# Side-chain swaps in a nanobody against a halobacterial GYD domain

The starting design was a 125-residue nanobody (VHH) set against an acidic face of a GYD domain from Halobacteria.

Target sequence: MPTYITHVDVDGDEYQNPQELASIWGSIREDVRQLGGEILDTHVVLGPYDFDVRFEVSDDWEAFQVTQVIERHGLDTETMQALPIERLGEVVEDV

Starting nanobody: DVQLVESGGGLVQPGGSLRLSCAASGFSFDLNAMGWFRQAPGKEREFIGAIKGITGYTYYADSEQGRFTISRDNSKNTLYLQMNSLRPEDTAVYYCAKIGRFRGGRVTVEDVKYWGQGTLVTVSS

Co-folded model of the target and the binder:
């Protein structure tokens, strides 16, 4: 199953306090499961983004749906598909 | 209403230091990213750096030379810019900004939701 990484930035105007922000991740995880996917990791990151989320879904269409689930909570996303490093030679040959 | 009011600008000699303040109101200050820009005469507004609301992480434009430090005091809804080792080329109007969107650490004027009116810093003998 393809893996995706999304960088998440918070729109602070969508939240009243940090507890409200923290509470959304259970709902997001459940919605991803209902799409047939799974959130593998979620981290608060010390950088230009606020969170980093790694997830699995069947294809790019479902990955787009996951981004919409996240963004509906007042979050901005930048998403990319991730491949194992071992695939680097094979990816070049398949092009 | 969102208001951003800069203060602390003025005339300073080369090599001197100055601390700018930005008093913020009308929004949840501690949840929102804030930043500083400047505009020298005849130039476009230039990003200096930003501080994230959630984590307090600071980052600075690639051109920044380590002389400036951004901080925030959420209890006072105030953003700060500490400027050290000032040079004549630092002469500019300095703007406080409420930042709406980050793009991999590249913040431009288009990413700013609200601007302050600016405070003039003049570095001259």
């Amino acid at each position: 199953m393809p893996t995706y990484i999304t960088h998440v930035d918070v729109d602070g105007d969508e939240y009243q306090n940090p507890q409200e922000l923290a509470s959304i991740w259970g709902s997001i995880r459940e919605d991803v499961r209902q799409l047939g996917g799974e959130i593998l990791d979620t981290h608060v990151v010390l950088g230009p983004y606020d969170f980093d989320v790694r997830f699995e879904v069947s294809d790019d269409w479902e990955a787009f749906q996951v981004t919409q689930v996240i963004e509906r909570h007042g979050l901005d996303t930048e998403t990319m598909q991730a491949l194992p490093i071992e695939r680097l030679g094979e990816v070049v040959e398949d092009v | 209403d969102v208001q951003l009011v800069e203060s602390g600008g003025g005339l300073v000699q080369p090599g001197g230091s100055l601390r700018l303040s930005c008093a913020a109101s009308g929004f949840s200050f501690d949840l929102n990213a804030m930043g500083w820009f400047r505009q020298a005469p005849g130039k476009e507004r230039e990003f200096i750096g930003a501080i994230k609301g959630i984590t307090g992480y600071t980052y600075y434009a690639d051109s920044e030379q380590g002389r400036f430090t951004i901080s925030r005091d959420n209890s006072k809804n105030t953003l700060y810019l500490q400027m050290n080792s000032l040079r004549p080329e630092d002469t500019a109007v300095y703007y406080c900004a409420k930042i709406g969107r980050f793009r991999g650490g590249r913040v431009t004027v288009e990413d700013v939701k609200y601007w302050g009116q600016g405070t003039l810093v003049t570095v001259s003998s």

All structures and effects on binding were computed by a predictive model rather than measured. Numbering is sequential along each chain and follows no antibody scheme.

Binder lysines met the target's aspartates: K52 in CDR2 formed salt bridges with D9 and D50, while in CDR3 K98 paired with D13, and K113 with D11 and D13. In CDR1, L31 lay against target G12 and Y15 through P18, and N32 hydrogen-bonded to D13. CDR2 also covered nonpolar surface, with I54 on target L21, and T55 and Y57 on L46.

Each design was made from, and compared with, the best one so far, called the baseline.

## R101F

Binder R101, in CDR3, only grazed target D9 and D76. Swapping it for phenylalanine was predicted to be harmless but no help, and the baseline stood. The ring packed against target D9, V10, D11, L75 and D76, while binder K52 lost its hold on P48, which may have offset the gain.

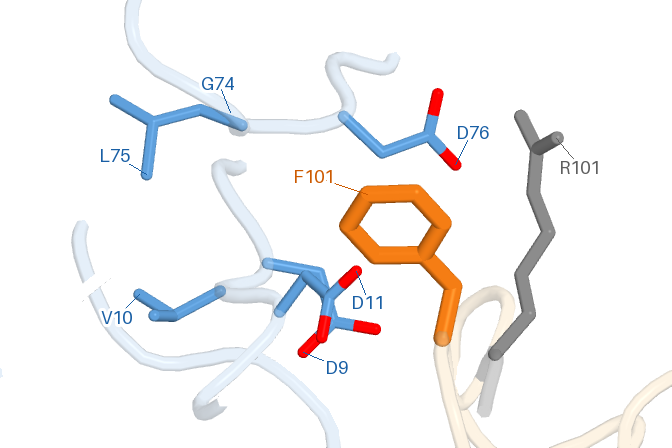
R101F beside target D9–D11 and G74–D76, with the old side chain gray, the new one orange and target residues blue. These views use one predicted model apiece and draw its polar contacts as dashes; a bond that most other predictions lack is treated as absent in the text.

## F102T

Binder F102, also in CDR3, hydrogen-bonded to target D9 through its backbone. With threonine there, predicted binding was stronger, and this design became the baseline. T102 hydrogen-bonded to D9 and the backbone of P48, suggesting that a small hydroxyl suited this polar spot better than a ring. Binder R106 also gained a salt bridge with target E78.

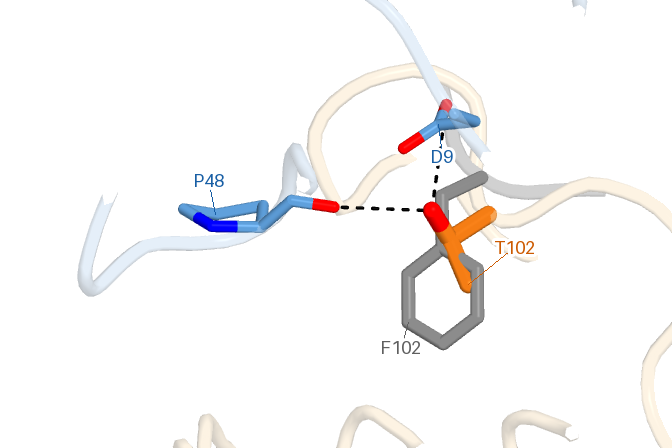
F102T with target D9 and P48.

## D30S, I54L and R101F

In the binder, D30 brushed target P18, I54 rested on L21, and R101 now formed a salt bridge with D76. The combined swaps were expected to enhance affinity and were all carried forward. S30 made no lasting contact, L54 reached target F51 as well as L21, and F101 spread over D9–D11, L75 and D76. Broader packing may explain the gain, though no single swap can be credited.

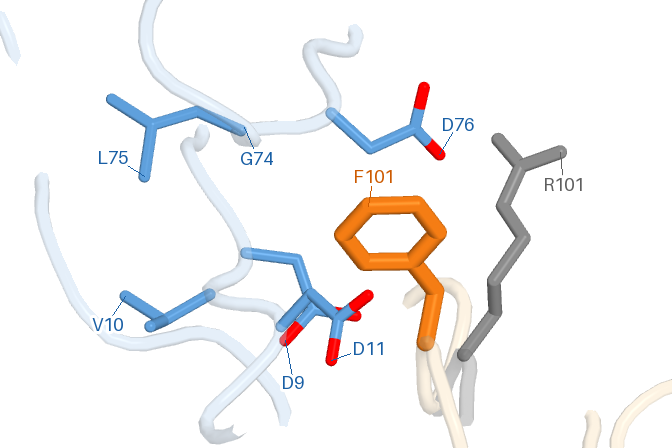
R101F amid target D9–D11 and G74–D76.

## S28T, F101G and T102K

Binder S28, in CDR1, lightly touched target Q16, F101 covered the patch around V10 and L75, and T102 bonded to D9 and P48. The design was predicted to bind worse and was dropped. T28 and G101 only skimmed the target, and K102 lay on D76 without threonine's hydrogen bonds. The added positive charge apparently could not repay the lost packing and bonding.

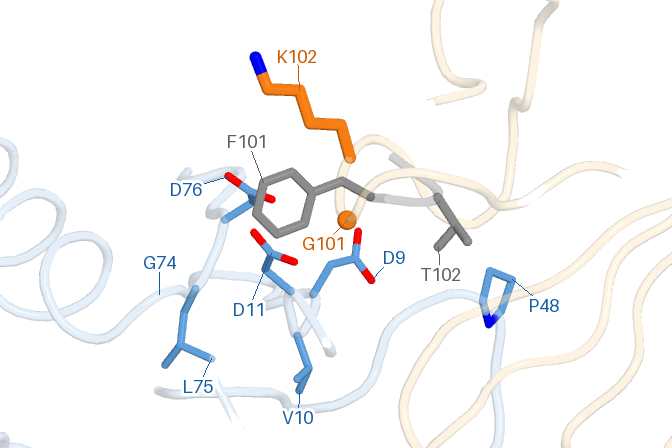
F101G and T102K with target D9–D11, P48 and G74–D76.

## N32H, K52Y and K113A

These swaps replaced binder residues that engaged target aspartates: N32 at D13, K52 at D9 and D50, and K113 at D11 and D13. Predicted binding was far weaker, so the baseline was kept. The nanobody could not be placed reliably, leaving its contacts unknown. Removing positive charges from an acidic interface was a plausible cause.

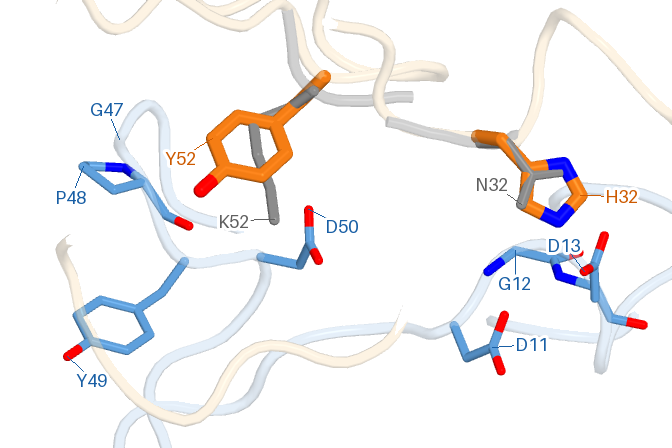
K52Y and N32H, laid onto the baseline's pose, near target D11–D13 and G47–D50.

## Y59L, T102N and G104F

Binder Y59, in CDR2, leaned on target P48, T102 bonded to D9 and P48, and G104 in CDR3 grazed P48 and Y49. Together the swaps were predicted to be very harmful and were discarded. L59 still met P48, and F104 packed widely, from target H7–D9 to Y49 and D76–E78. However, N102 kept only the backbone bond to D9, and binder K52 and R103 also lost hydrogen bonds. The added bulk may have disturbed this polar network.

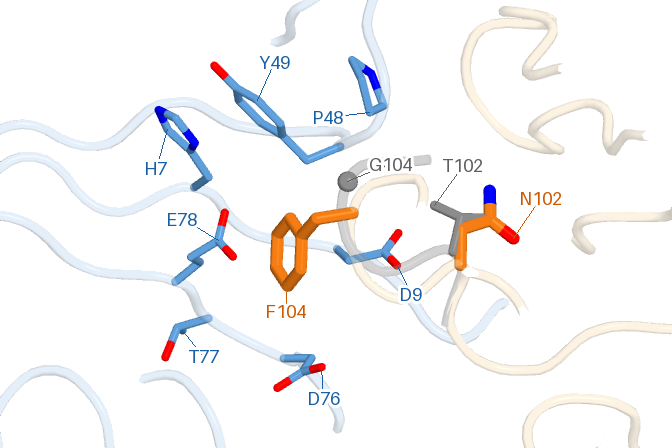
G104F and T102N with target H7, D9, P48, Y49 and D76–E78.

## R103G

Binder R103, in CDR3, used its backbone to bond to target D9. Glycine left predicted binding about the same and was not adopted. The bond survived, suggesting that the arginine side chain contributed little.

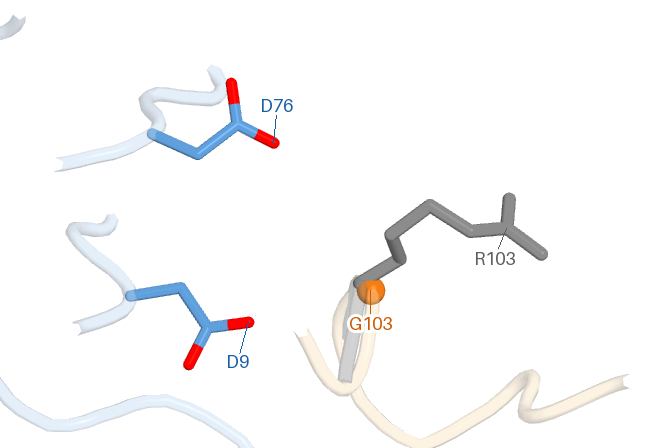
R103G near target D9 and D76.

## K52N, I99L and F101K

Binder K52 bridged target D9 and D50, I99 in CDR3 had no stable contact, and F101 covered the V10 and L75 patch. This design was expected to be a much weaker binder and was set aside. N52 hydrogen-bonded to D50 and the backbone of G47 and P48, L99 still made no stable contact, and K101 touched only D76. Neutral hydrogen bonds probably could not make up for the lost salt bridges and ring packing.

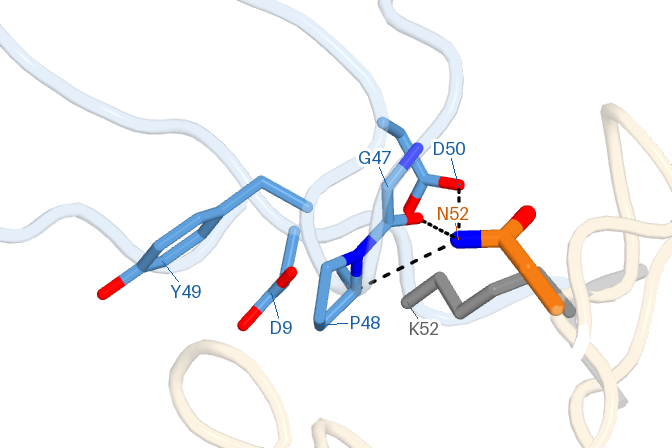
K52N with target D9 and G47–D50.

## L54I, F101R and T102I

Binder L54 touched target L21 and F51, F101 lay across D9–D11, L75 and D76, and T102 bonded to D9 and P48. The swaps were expected to reduce affinity, and none was kept. I54 lost F51, R101 traded broad packing for a salt bridge with D76, and I102 touched P48 but had no hydroxyl to offer. Any of these losses could have contributed.

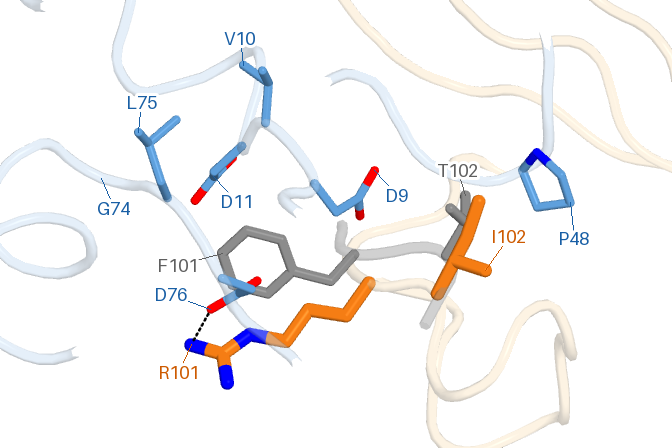
F101R and T102I beside target D9–D11, P48 and G74–D76.

## T55W, T102N and G104I

Binder T55 sat on target L46, T102 linked D9 and P48, and G104 skirted P48 and Y49. The design was predicted to bind far worse and was abandoned. No dependable pose emerged to explain this, although crowding by larger side chains and loss of the T102 hydroxyl were both possible.

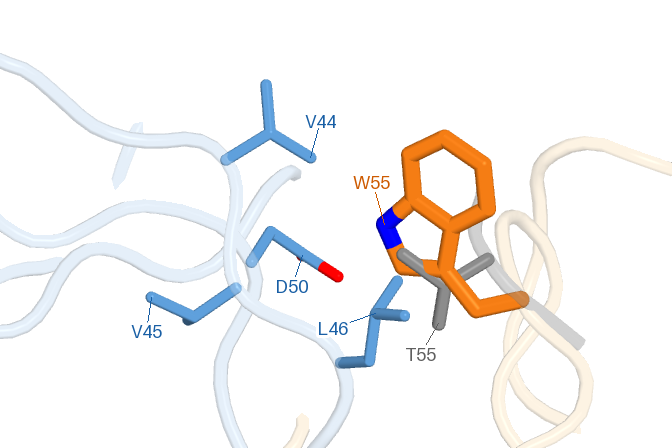
T55W with target V44–L46 and D50.

## K113A

Binder K113 formed salt bridges with target D11 and D13. Cutting it back to alanine was predicted to be harmful, so lysine stayed. A113 made no lasting contact and the rest of the interface was unchanged, pointing to the lost charge pairing as the likely cause.

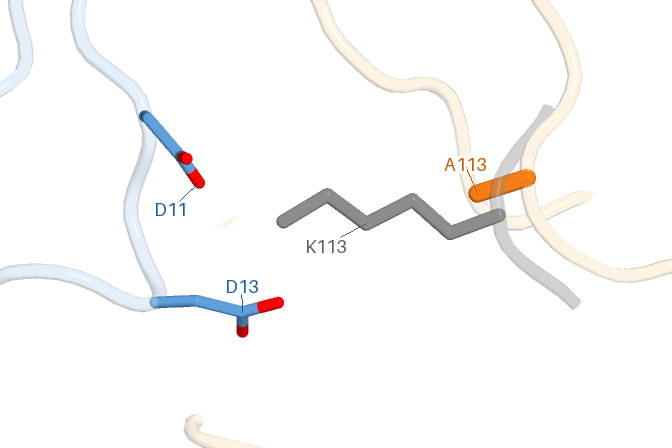
K113A opposite target D11 and D13.

## K113V

The same binder lysine, paired with target D11 and D13, was swapped for valine. Predicted binding was again weaker than the baseline's, and the swap was rejected. Valine found no steady partner either, suggesting that nonpolar bulk could not replace lysine's reach and charge.

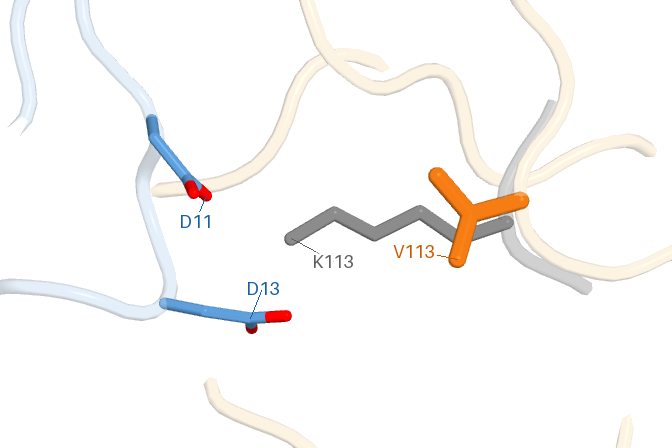
K113V opposite target D11 and D13.

## A33N

Binder A33, in CDR1, had no regular contact with the target. Asparagine there was predicted to be helpful, and the design became the baseline. N33 hydrogen-bonded to the backbone of target V10, and binder L54 gained contact with D50. The longer polar side chain probably reached a backbone group that alanine's methyl could not use.

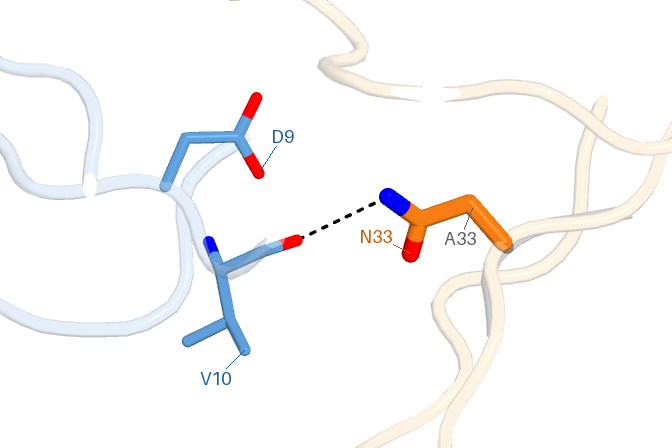
A33N beside target D9 and V10.

## K52I

Besides pairing with target D9 and D50, binder K52 bonded to the P48 backbone and lay against P48 and Y49. Isoleucine was expected to reduce affinity sharply and was not retained. The model gave no trustworthy placement. So large an effect from a lone swap suggested that this lysine anchored the interface between the aspartates.

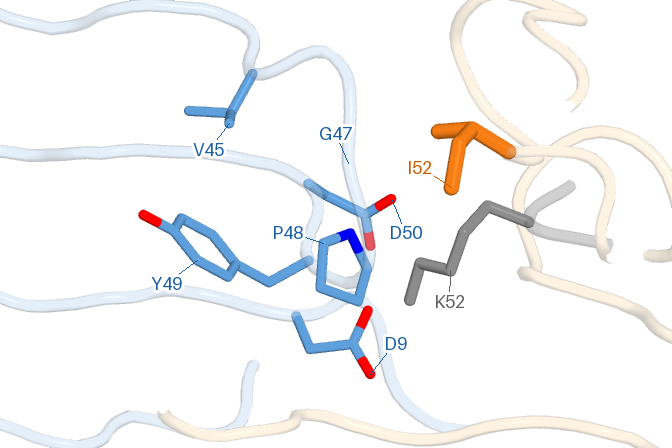
K52I among target D9, V45 and G47–D50.

## L54I, Y57R and K113N

Binder L54 contacted target L21, D50 and F51, Y57 lay along L46–P48, and K113 paired with D11 and D13. Predicted binding became much weaker, and the baseline held. The pose was too uncertain to read. Losing K113 probably cost something, as before, but the shares of the swaps could not be separated.

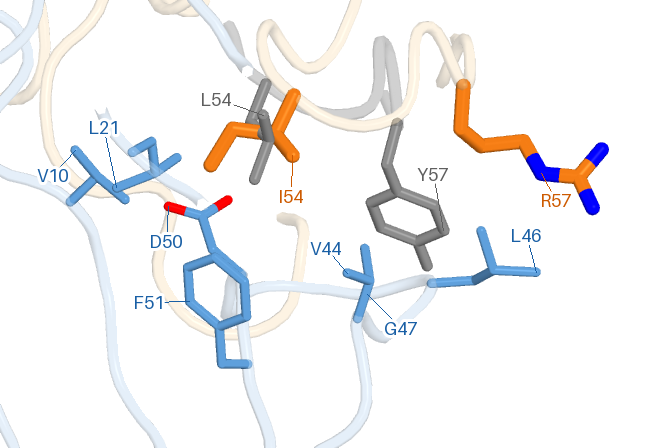
L54I and Y57R with target V10, L21, V44, L46, G47, D50 and F51.

## L54G

Binder L54 nestled against target L21, D50 and F51. With glycine in its place, the design was predicted to bind worse, and leucine was kept. G54 held none of those contacts, so the likely cost was lost hydrophobic packing, perhaps along with a looser loop.

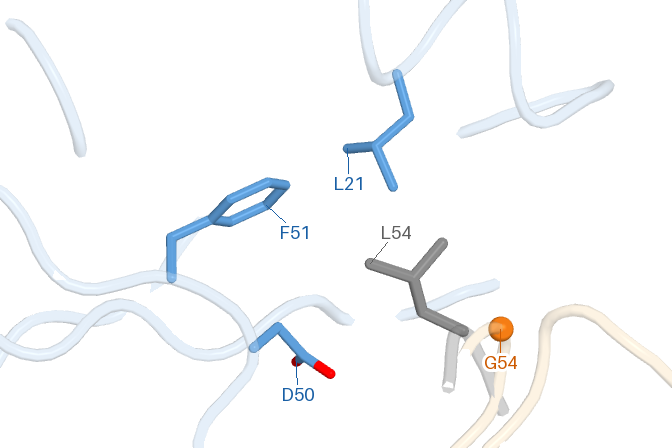
L54G near target L21, D50 and F51.

## Y59M

Binder Y59 rested on target P48. The swap to methionine was predicted to be harmless, without a gain, and was not carried forward. M59 still covered P48, although binder K52 lost its bond to that residue's backbone and its contact with Y49. A flexible nonpolar chain apparently served about as well as the ring.

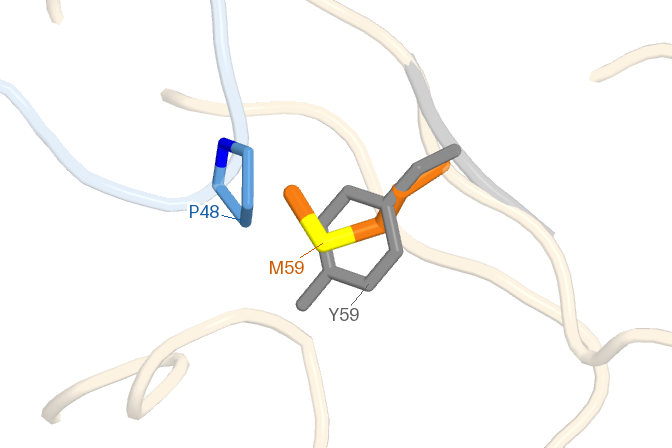
Y59M against target P48.

## S28N

Binder S28 made only glancing contact with target Q16. Asparagine left expected affinity essentially unchanged, and serine remained. N28 gained a hydrogen bond to the Q16 backbone, and the contacts did not explain why this brought no benefit.

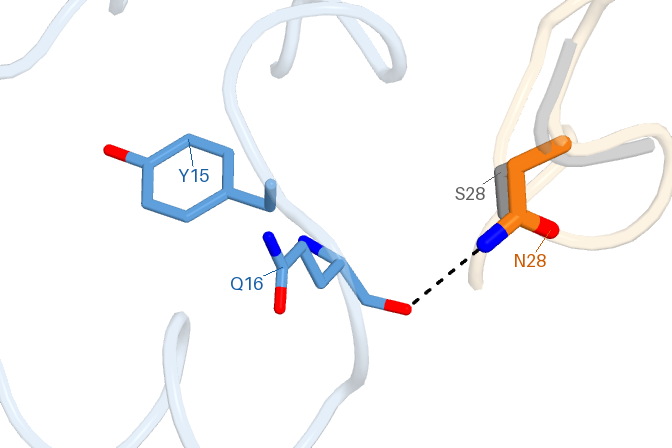
S28N with target Y15 and Q16.

## The resulting nanobody

The best design carried D30S, A33N, I54L, R101F and F102T. It was predicted to bind far better than the starting design, and its interface was modelled with confidence.

Final sequence: DVQLVESGGGLVQPGGSLRLSCAASGFSFSLNNMGWFRQAPGKEREFIGAIKGLTGYTYYADSEQGRFTISRDNSKNTLYLQMNSLRPEDTAVYYCAKIGFTRGGRVTVEDVKYWGQGTLVTVSS

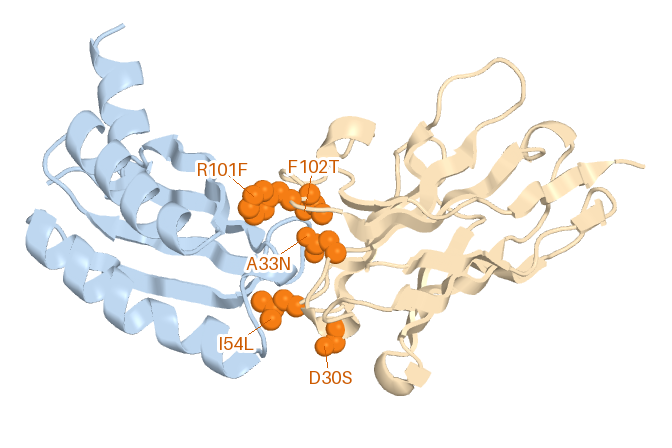
The whole final complex, with the target pale blue, the binder pale orange and side chains that differ from the start as orange spheres.

## What this target wants from a binder

The predictions favor lysines placed against the target's aspartates: binder K52 at D9 and D50, and K113 at D11 and D13. Every design that replaced either had weaker predicted binding. Placement seems to matter more than net charge, since designs that added lysine at 101 or 102, alongside other swaps, also fared worse.

Small polar side chains are favored where they can reach the target's backbone, with binder T102 bonding to P48 and also to D9, and N33 to V10. Hydrophobic packing is favored at 54, where leucine meets target L21 and F51. Phenylalanine at 101 fits the V10 and L75 patch, though it brought no predicted gain when tried alone. Binder L31, N32, T55, Y57, K98 and R106 complete the main modelled contacts, but none was changed in isolation.

Binder positions 28, 59 and 103 each tolerated a swap. The predictions argue against removing the anchoring lysines or stripping the side chain from 54. Less certainly, because those swaps came in combination, they also argue against replacing T102 or adding bulk at 55 and 104.